Designing a helical minibinder against RsfS

The site on ribosomal silencing factor RsfS from an Erysipelotrichaceae bacterium poses a problem of mixed chemistry. Aromatic and aliphatic side chains lie among acidic ones, so a binder has to cover greasy surface while leaving nearby polar groups with either water or a partner. All structures and binding effects described here were predicted by computation, and none was measured.

Target sequence: MQNQQLLIKQVLSDKKATDIVVFDFKGGLFIHETMIVASVNNTRLLDAISDYVMDALEAKDYPIHHVEGDAECGWILIDTPEILIHLFLEDSRAFYQLDQLWADKKVETYVD

Starting binder, 64 residues: SNEEMIKRLKKYLKFLKKEYKKHQKAVESGKDSEKAARKRKKIMRILKRVMKQVRRAIRKLKAQ

Predicted complex (target, then binder):
Amino acid sequence: MQNQQLLIKQVLSDKKATDIVVFDFKGGLFIHETMIVASVNNTRLLDAISDYVMDALEAKDYPIHHVEGDAECGWILIDTPEILIHLFLEDSRAFYQLDQLWADKKVETYVD
Amino acid sequence: SNEEMIKRLKKYLKFLKKEYKKHQKAVESGKDSEKAARKRKKIMRILKRVMKQVRRAIRKLKAQ
């Protein structure tokens, strides 16, 4: 669990995702205890990052339930049993208001 | 409080439903290119999944 979160954060940081934020839903408000949100500045990078994240999870035998969206639509959702991952093009992120909605559940961000 | 969180989630659910319907109407109109329509349908699938998660959270809070 902690190793899965660290793995995802490592990949996102290594591949130059920005504004990487982790939200903690202690007490099980959702099935997912953790949500990770990150931004990417172009569609090619968004596509590559989503592949790297999924490949890293698979290499460690972490299950992936669903993947929705893609780089072309500017939003990718990777649904794992305990961690929900939202990857956005920078311009799309604020529109869907996830950061605002869950501001009080934010547990510090991965910087740079 | 649970009541405040339910109100917050219901407001967000309303926003998500509005966005979903906006895309749905655009696709049904047939005025978009095939590429644009495909993008809308992908966004609609994400919105549907997020709405499902929000509805589940609301039900859980009401049961407490």
């Amino acid at each position: 669990m902690q190793n899965q979160q660290l793995l995802i954060k490592q990949v996102l940081s290594d591949k130059k995702a920005t504004d990487i934020v982790v939200f903690d839903f202690k007490g099980g408000l959702f099935i997912h205890e953790t949500m990770i949100v990150a931004s990417v500045n172009n569609t090619r990078l968004l596509d590559a990052i989503s592949d790297y994240v999924m490949d890293a999870l698979e290499a460690k035998d972490y299950p992936i339930h669903h993947v929705e969206g893609d780089a072309e639509c500017g939003w990718i959702l990777i649904d794992t049993p305990e961690i929900l991952i939202h990857l956005f093009l920078e311009d799309s992120r604020a529109f869907y208001q996830l950061d605002q909605l869950w501001a009080d559940k934010k547990v510090e961000t991965y910087v740079d | 409080s649970n009541e405040e969180m339910i109100k917050r989630l219901k407001k967000y659910l309303k926003f998500l439903k509005k966005e979903y319907k906006k895309h749905q109407k655009a696709v049904e109109s047939g005025k978009d290119s095939e590429k644009a329509a495909r993008k809308r349908k992908k966004i609609m699938r994400i919105l549907k999944r997020v709405m499902k998660q929000v509805r589940r959270a609301i039900r859980k809070l009401k049961a407490q």

In the starting model, binder helix 1 lay against target L98, L101, W102 and D104. Helix 2 ran from target E72 and C73, across the strand bearing W75 and L77, to the loop containing F30 and I31. Each step made one or more substitutions in the incumbent, meaning the best binder up to that point.

1. R45->F replaced a helix 2 arginine that only grazed target E68. Relative to the incumbent, it was predicted to be detrimental to binding, and it was dropped. The phenylalanine made equally little contact. The substitution probably gave up a favorable charge near an acidic patch and left a ring with little to bury against.

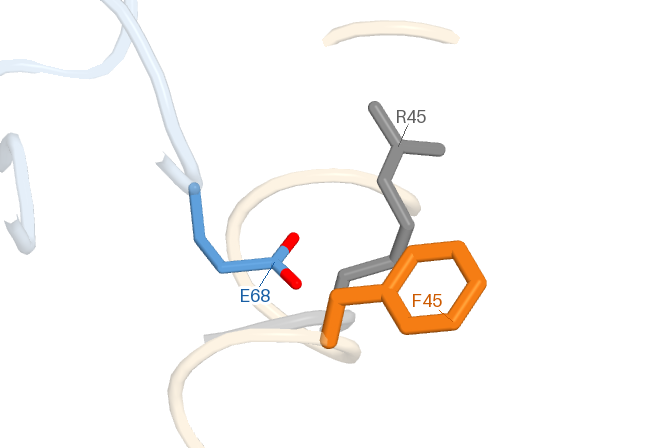
R45->F beside target E68, with the old side chain in gray, the new one in orange and target residues in blue. These views use one predicted model apiece and draw its polar contacts as dashes; the text counts only contacts that most of the models share.

2. Y12->L changed a helix 1 tyrosine that rested on target L98 and L101. In this variant the binder's modelled hold on the target was far weaker, so Y12 stayed. No reliable binding geometry emerged, leaving the leucine's contacts unknown. A shorter, branched side chain may have been unable to fill the space of the tyrosine ring, although both are hydrophobic.

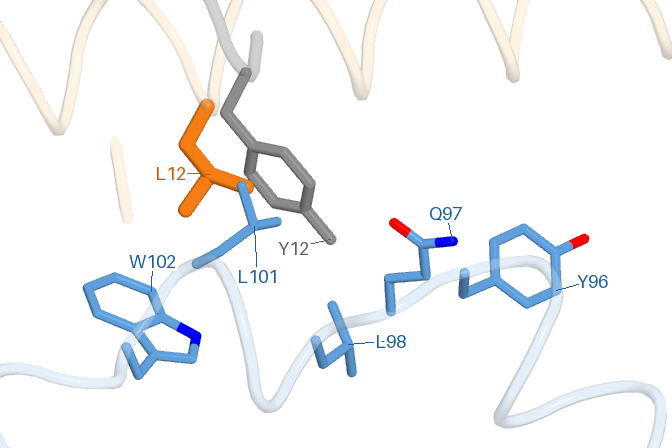
Y12->L with target Y96, L98, L101 and W102.

3. I43->V, V54->A and R56->E were made together in helix 2. Binder I43 had touched target C73, V54 had skimmed target F30, and R56 had lain against target I31. With these substitutions the binder was expected to bind much less tightly, and the set was discarded. The variant could not be placed on the target with confidence. Trimming two hydrophobic side chains or reversing a charge could each have mattered, and their effects could not be separated.

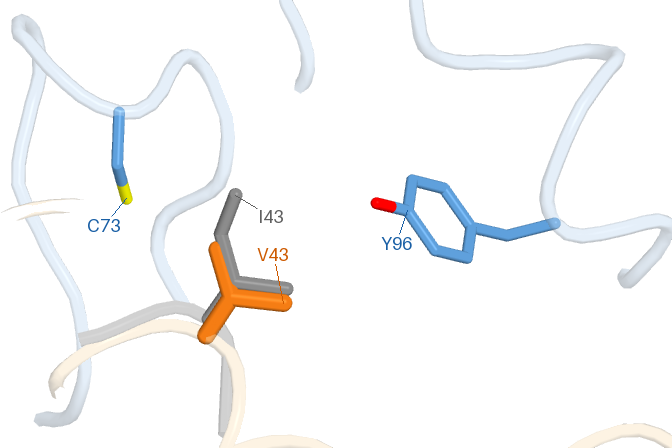
I43->V, overlaid on the earlier design's pose, with target C73 and Y96.

4. A57->N put an amide near the end of helix 2, where alanine had contacted target F30. It made for a better predicted binder, which became the incumbent. N57 kept the contact and added a hydrogen bond to the backbone of target I31. Binder Q53 also gained packing against target L84, and binder K60 against target L29 and F30. Pairing with the loop's backbone plausibly helped seat this end of the helix.

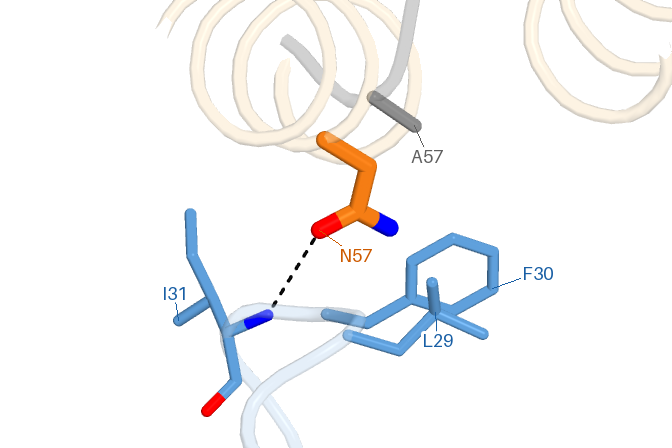
A57->N with target L29, F30 and I31.

5. K42->A removed a helix 2 lysine that touched target D70 and C73 and formed a salt bridge with D70. The resulting complex was predicted to be tighter than the incumbent's, and the substitution was carried forward. A42 retained only the contact with target C73, so the contacts did not explain the gain. Exposed salt bridges often contribute little once the cost of desolvating and ordering the side chains is paid, which may be why this one was dispensable.

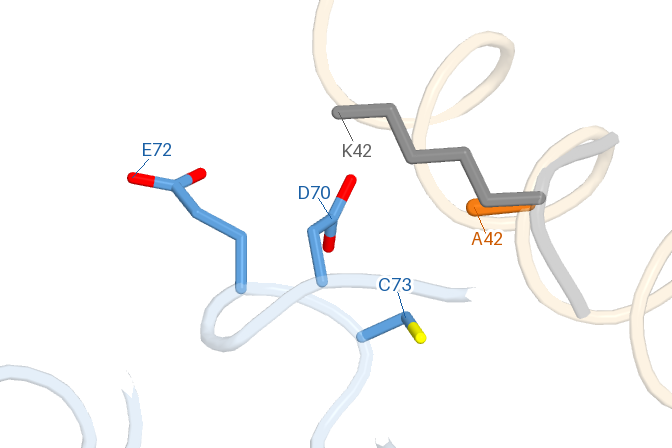
K42->A with target D70, E72 and C73.

6. R8->N shortened a helix 1 arginine that lay against target L101, hydrogen-bonded to its backbone and formed a salt bridge with target D104. The computed verdict was that binding worsened, and R8 was retained. N8 scarcely reached target L101 and made neither polar interaction. Asparagine was probably too short for the hydrogen bond, and it had no charge to offer the carboxylate.

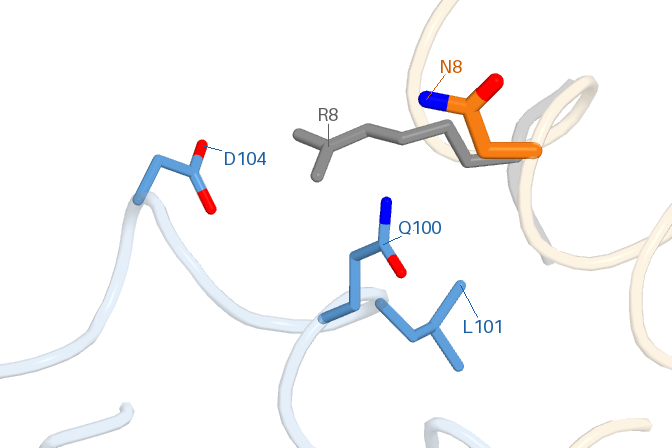
R8->N with target Q100, L101 and D104.

7. Y12->W, K35->L and Q64->A altered helix 1, helix 2 and the C-terminal tail, respectively. In the incumbent, Y12 touched target L98 and L101 and hydrogen-bonded to the backbone of target Y96. Binder K35 brushed target E72, and Q64 rested on target L29. The combination was predicted to be detrimental to binding and was not kept. W12 still met both leucines but lacked the hydrogen bond, while L35 and A64 made only glancing contact. Binder R8 gained target W102 as a neighbor, and binder L9 lost target L101. Losing the tyrosine hydroxyl was one plausible cause, though this step did not isolate it.

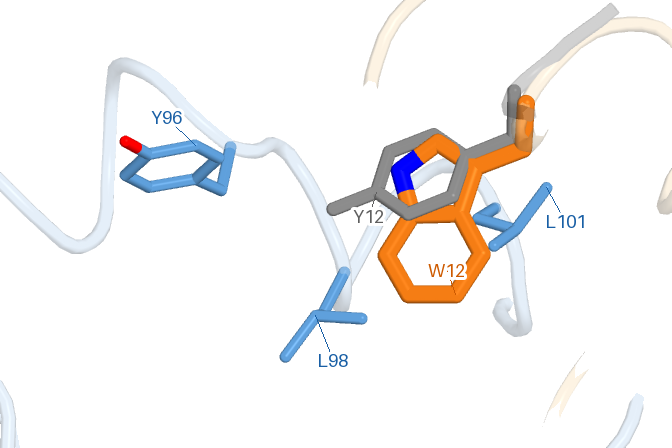
Y12->W with target Y96, L98 and L101.

8. Y12->F and E19->H in helix 1 were combined with R49->Q in helix 2. Binder Y12 had the contacts just described, E19 lay against target F95, and R49 touched and hydrogen-bonded to target H66. The variant's predicted hold on the target was far weaker, and the incumbent stood. Its placement was too uncertain for contacts to be read. Phenylalanine lacks the hydroxyl that tyrosine can offer a backbone, but either of the other substitutions could also have caused the loss.

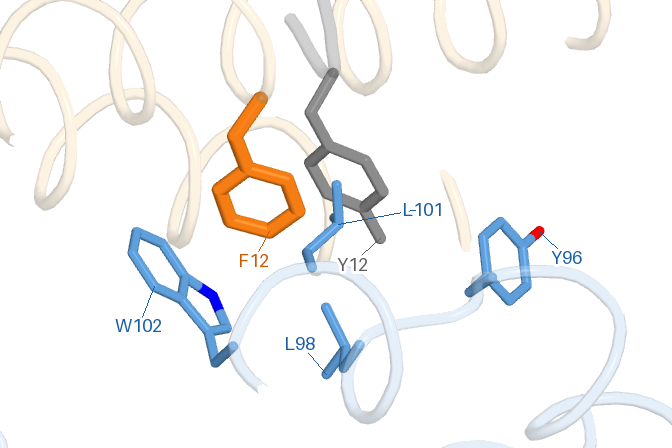
Y12->F with target Y96, L98, L101 and W102.

9. R8->W put a bulky ring in place of the helix 1 arginine that engaged target L101 and D104. With it, the binder was expected to bind far less tightly, and it was rejected. W8 hardly touched target L101, and both the hydrogen bond and the salt bridge disappeared. Binder M5, L9 and K60 also lost contact with target W102, L101 and F30, respectively. Taken with step 6, this suggested that the position depended on arginine's reach and charge, and that the ring may also have shifted the binder.

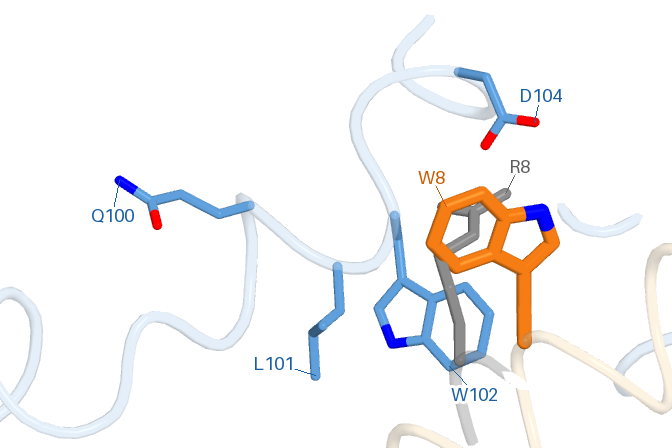
R8->W with target Q100, L101, W102 and D104.

10. E19->D in helix 1 accompanied K39->A and I46->V in helix 2. Binder E19 had touched target F95, K39 target E72, and I46 target E68, G69 and W75. The three shorter side chains made for a better binder in the prediction, and all were carried forward. D19 contacted target F95 and Y96 and hydrogen-bonded to the latter, A39 met target C73, and V46 sat against target E68, W75 and L77. Binder I43 gained contact with target W75, and binder R49 took over a salt bridge to target E68 that R45 had made in the incumbent. Smaller residues may have let the helices settle closer, but no single substitution could be credited.

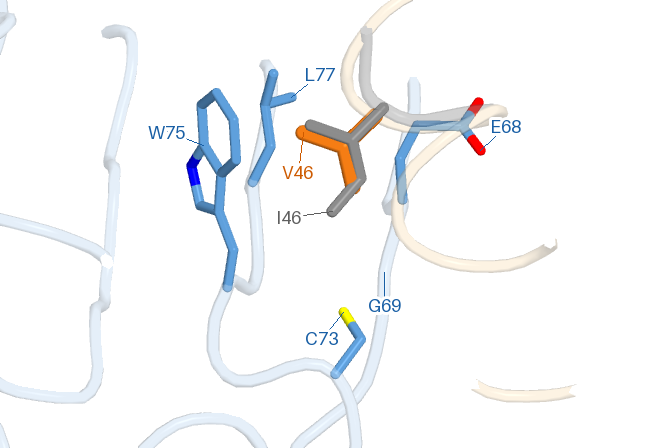
I46->V with target E68, G69, W75 and L77.

11. F15->E placed a carboxylate in helix 1 where a ring had lain against target F95 and Y96. The modelled complex was much looser than the incumbent's, so F15 remained. E15 found no stable partner. The hydrogen bonds from binder Y12 and D19 to target Y96 were lost, as was the contact between binder L9 and target L101, and new packing on target L29, F30 and W102 did not compensate. The aromatic patch probably needed a nonpolar cover, which may also have held the neighboring hydrogen bonds in position.

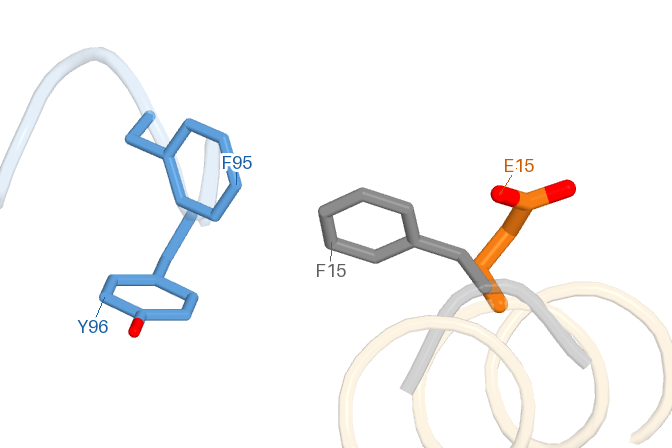
F15->E with target F95 and Y96.

12. I43->N introduced a polar side chain where helix 2 met target C73 and W75. The computed verdict was that binding held about steady, and the incumbent was kept. N43 still touched target C73 but exchanged the W75 contact for a hydrogen bond to target Y96. Binder A39, A42 and L61 picked up target E72, D70 and L29, respectively. These gains may have roughly balanced the lost hydrophobic packing.

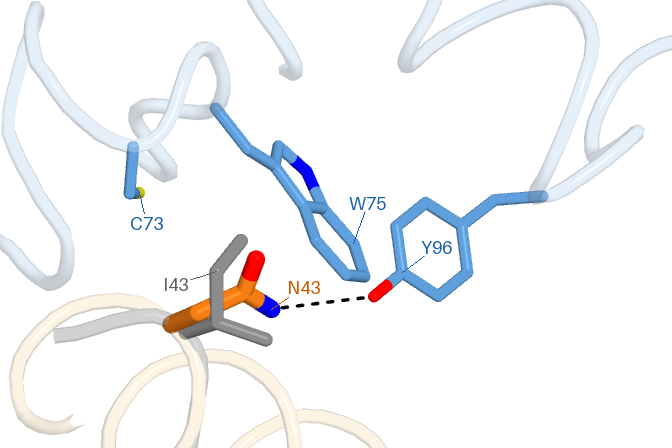
I43->N with target C73, W75 and Y96.

13. K60->V replaced a lysine late in helix 2 that stretched along target L29, F30 and I31. It was predicted to be roughly neutral for binding and was not adopted. V60 kept target L29 and F30 as neighbors, while binder M5 lost target F30 and binder N57 lost its hydrogen bond to target I31. The lysine had probably contributed mainly through its hydrocarbon stem, which valine could partly mimic. The N57 hydrogen bond was apparently not essential in this setting.

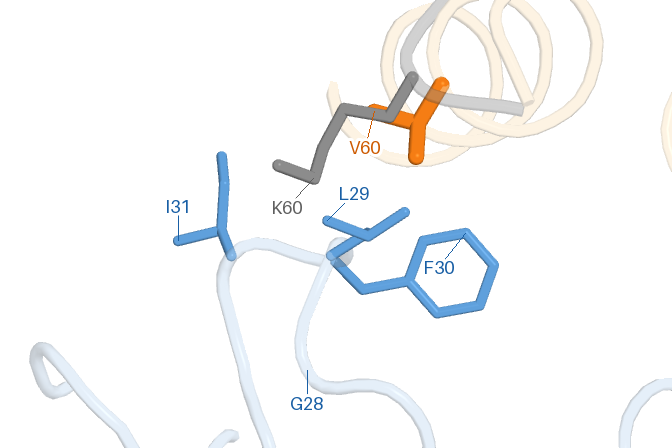
K60->V with target G28, L29, F30 and I31.

14. A42->K, I43->K and Q53->H all fell in helix 2. Binder A42 had touched target C73, I43 had touched target C73 and W75, and Q53 had rested on target L84 while hydrogen-bonding to target D79. The variant's modelled hold was essentially unchanged, so the incumbent stayed. K42 lay along target G69, D70 and C73 without a salt bridge. K43 kept the isoleucine's contacts and added packing and a hydrogen bond to target Y96. H53 preserved the glutamine's interactions and also reached target I31 and H32. The broader contact brought no predicted benefit, perhaps because restoring K42, whose removal helped in step 5, offset gains elsewhere.

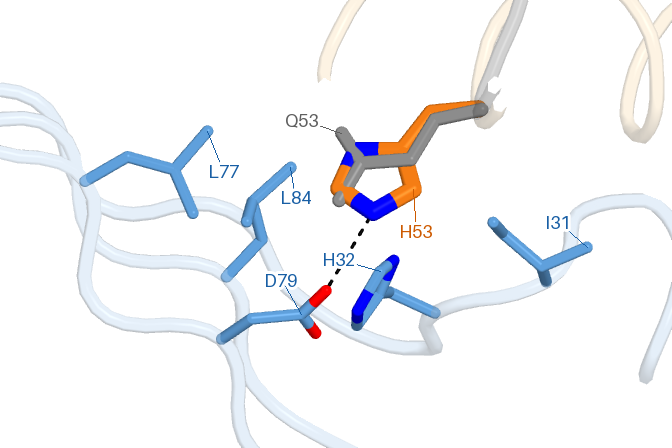
Q53->H with target I31, H32, D79 and L84.

15. R49->K exchanged one cation for another in helix 2. The arginine had contacted target H66, E68 and L77, with a hydrogen bond to H66 and a salt bridge to E68. The complex was predicted to be looser than the incumbent's, and the substitution was dropped. K49 kept the hydrogen bond and still touched target H66 and E68, but lost the salt bridge and target L77. Binder M5, L47 and Q53 also parted from target F30, W75 and L84, respectively. Charge alone seemed insufficient, possibly because lysine fitted the strand surface differently.

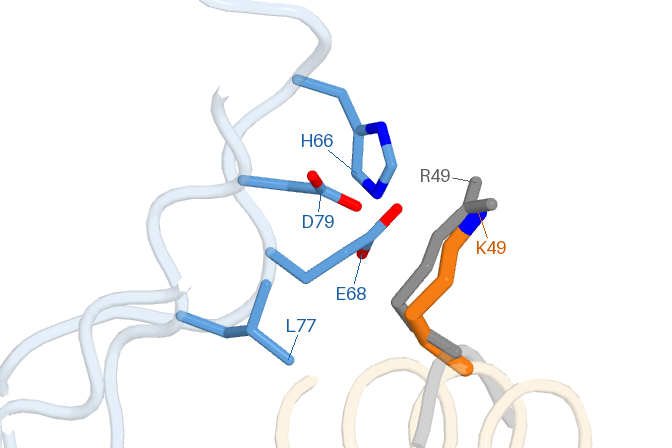
R49->K with target H66, E68, L77 and D79.

16. R49->T put a short, neutral residue in place of the same arginine, which spanned target H66, E68 and L77. With it, the binder was expected to bind about as tightly, and the incumbent was retained. T49 sat against target E68 and L77 with neither a hydrogen bond nor a salt bridge. Arginine and threonine both reached target L77 whereas lysine did not, so packing there may have mattered more than charge.

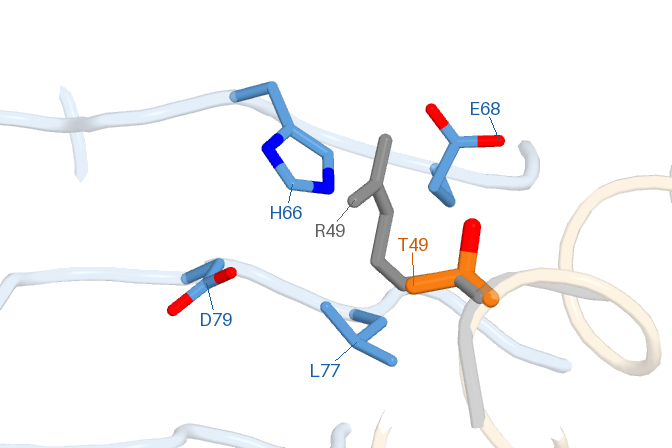
R49->T with target H66, E68, L77 and D79.

The best design overall was the one from step 10, carrying E19->D, K39->A, K42->A, I46->V and A57->N. It was predicted to bind far better than the starting binder, and its interface was modelled with confidence.

Final binder: SNEEMIKRLKKYLKFLKKDYKKHQKAVESGKDSEKAARARKAIMRVLKRVMKQVRRNIRKLKAQ

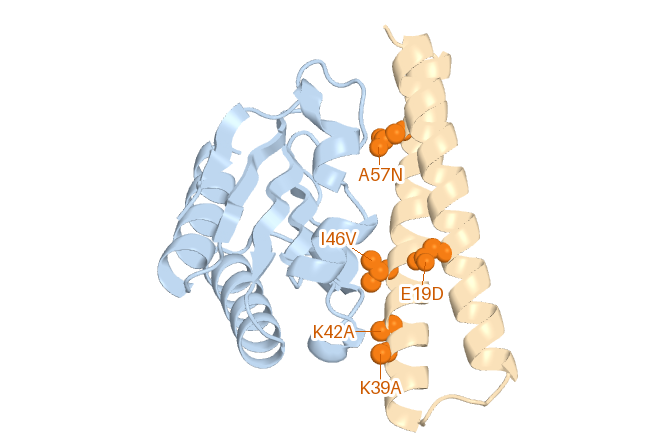
The whole final complex, with the target in pale blue, the binder in pale orange and side chains that differ from the start as orange spheres.

On binder helix 1, the predictions favored arginine at position 8 to reach target D104 and the L101 backbone, tyrosine at 12 to cover target L98 and L101 and bond to the Y96 backbone, and phenylalanine at 15 against target F95 and Y96. These positions appeared to carry the interface, since every variant that altered one fared worse. On helix 2, they favored a small residue at 42 beside target C73 and asparagine at 57 against the target loop at F30 and I31. Shorter side chains at binder positions 19, 39 and 46 were favored as a group.

Binder position 43 tolerated polar residues that reached target Y96, position 49 accepted arginine or threonine resting on target L77, and position 60 accepted lysine or valine along the hydrophobic loop. The predictions argued against asparagine or tryptophan at 8, leucine at 12, a carboxylate at 15, phenylalanine at 45 and lysine at 49. They also gave no support to adding contacts or salt bridges for their own sake.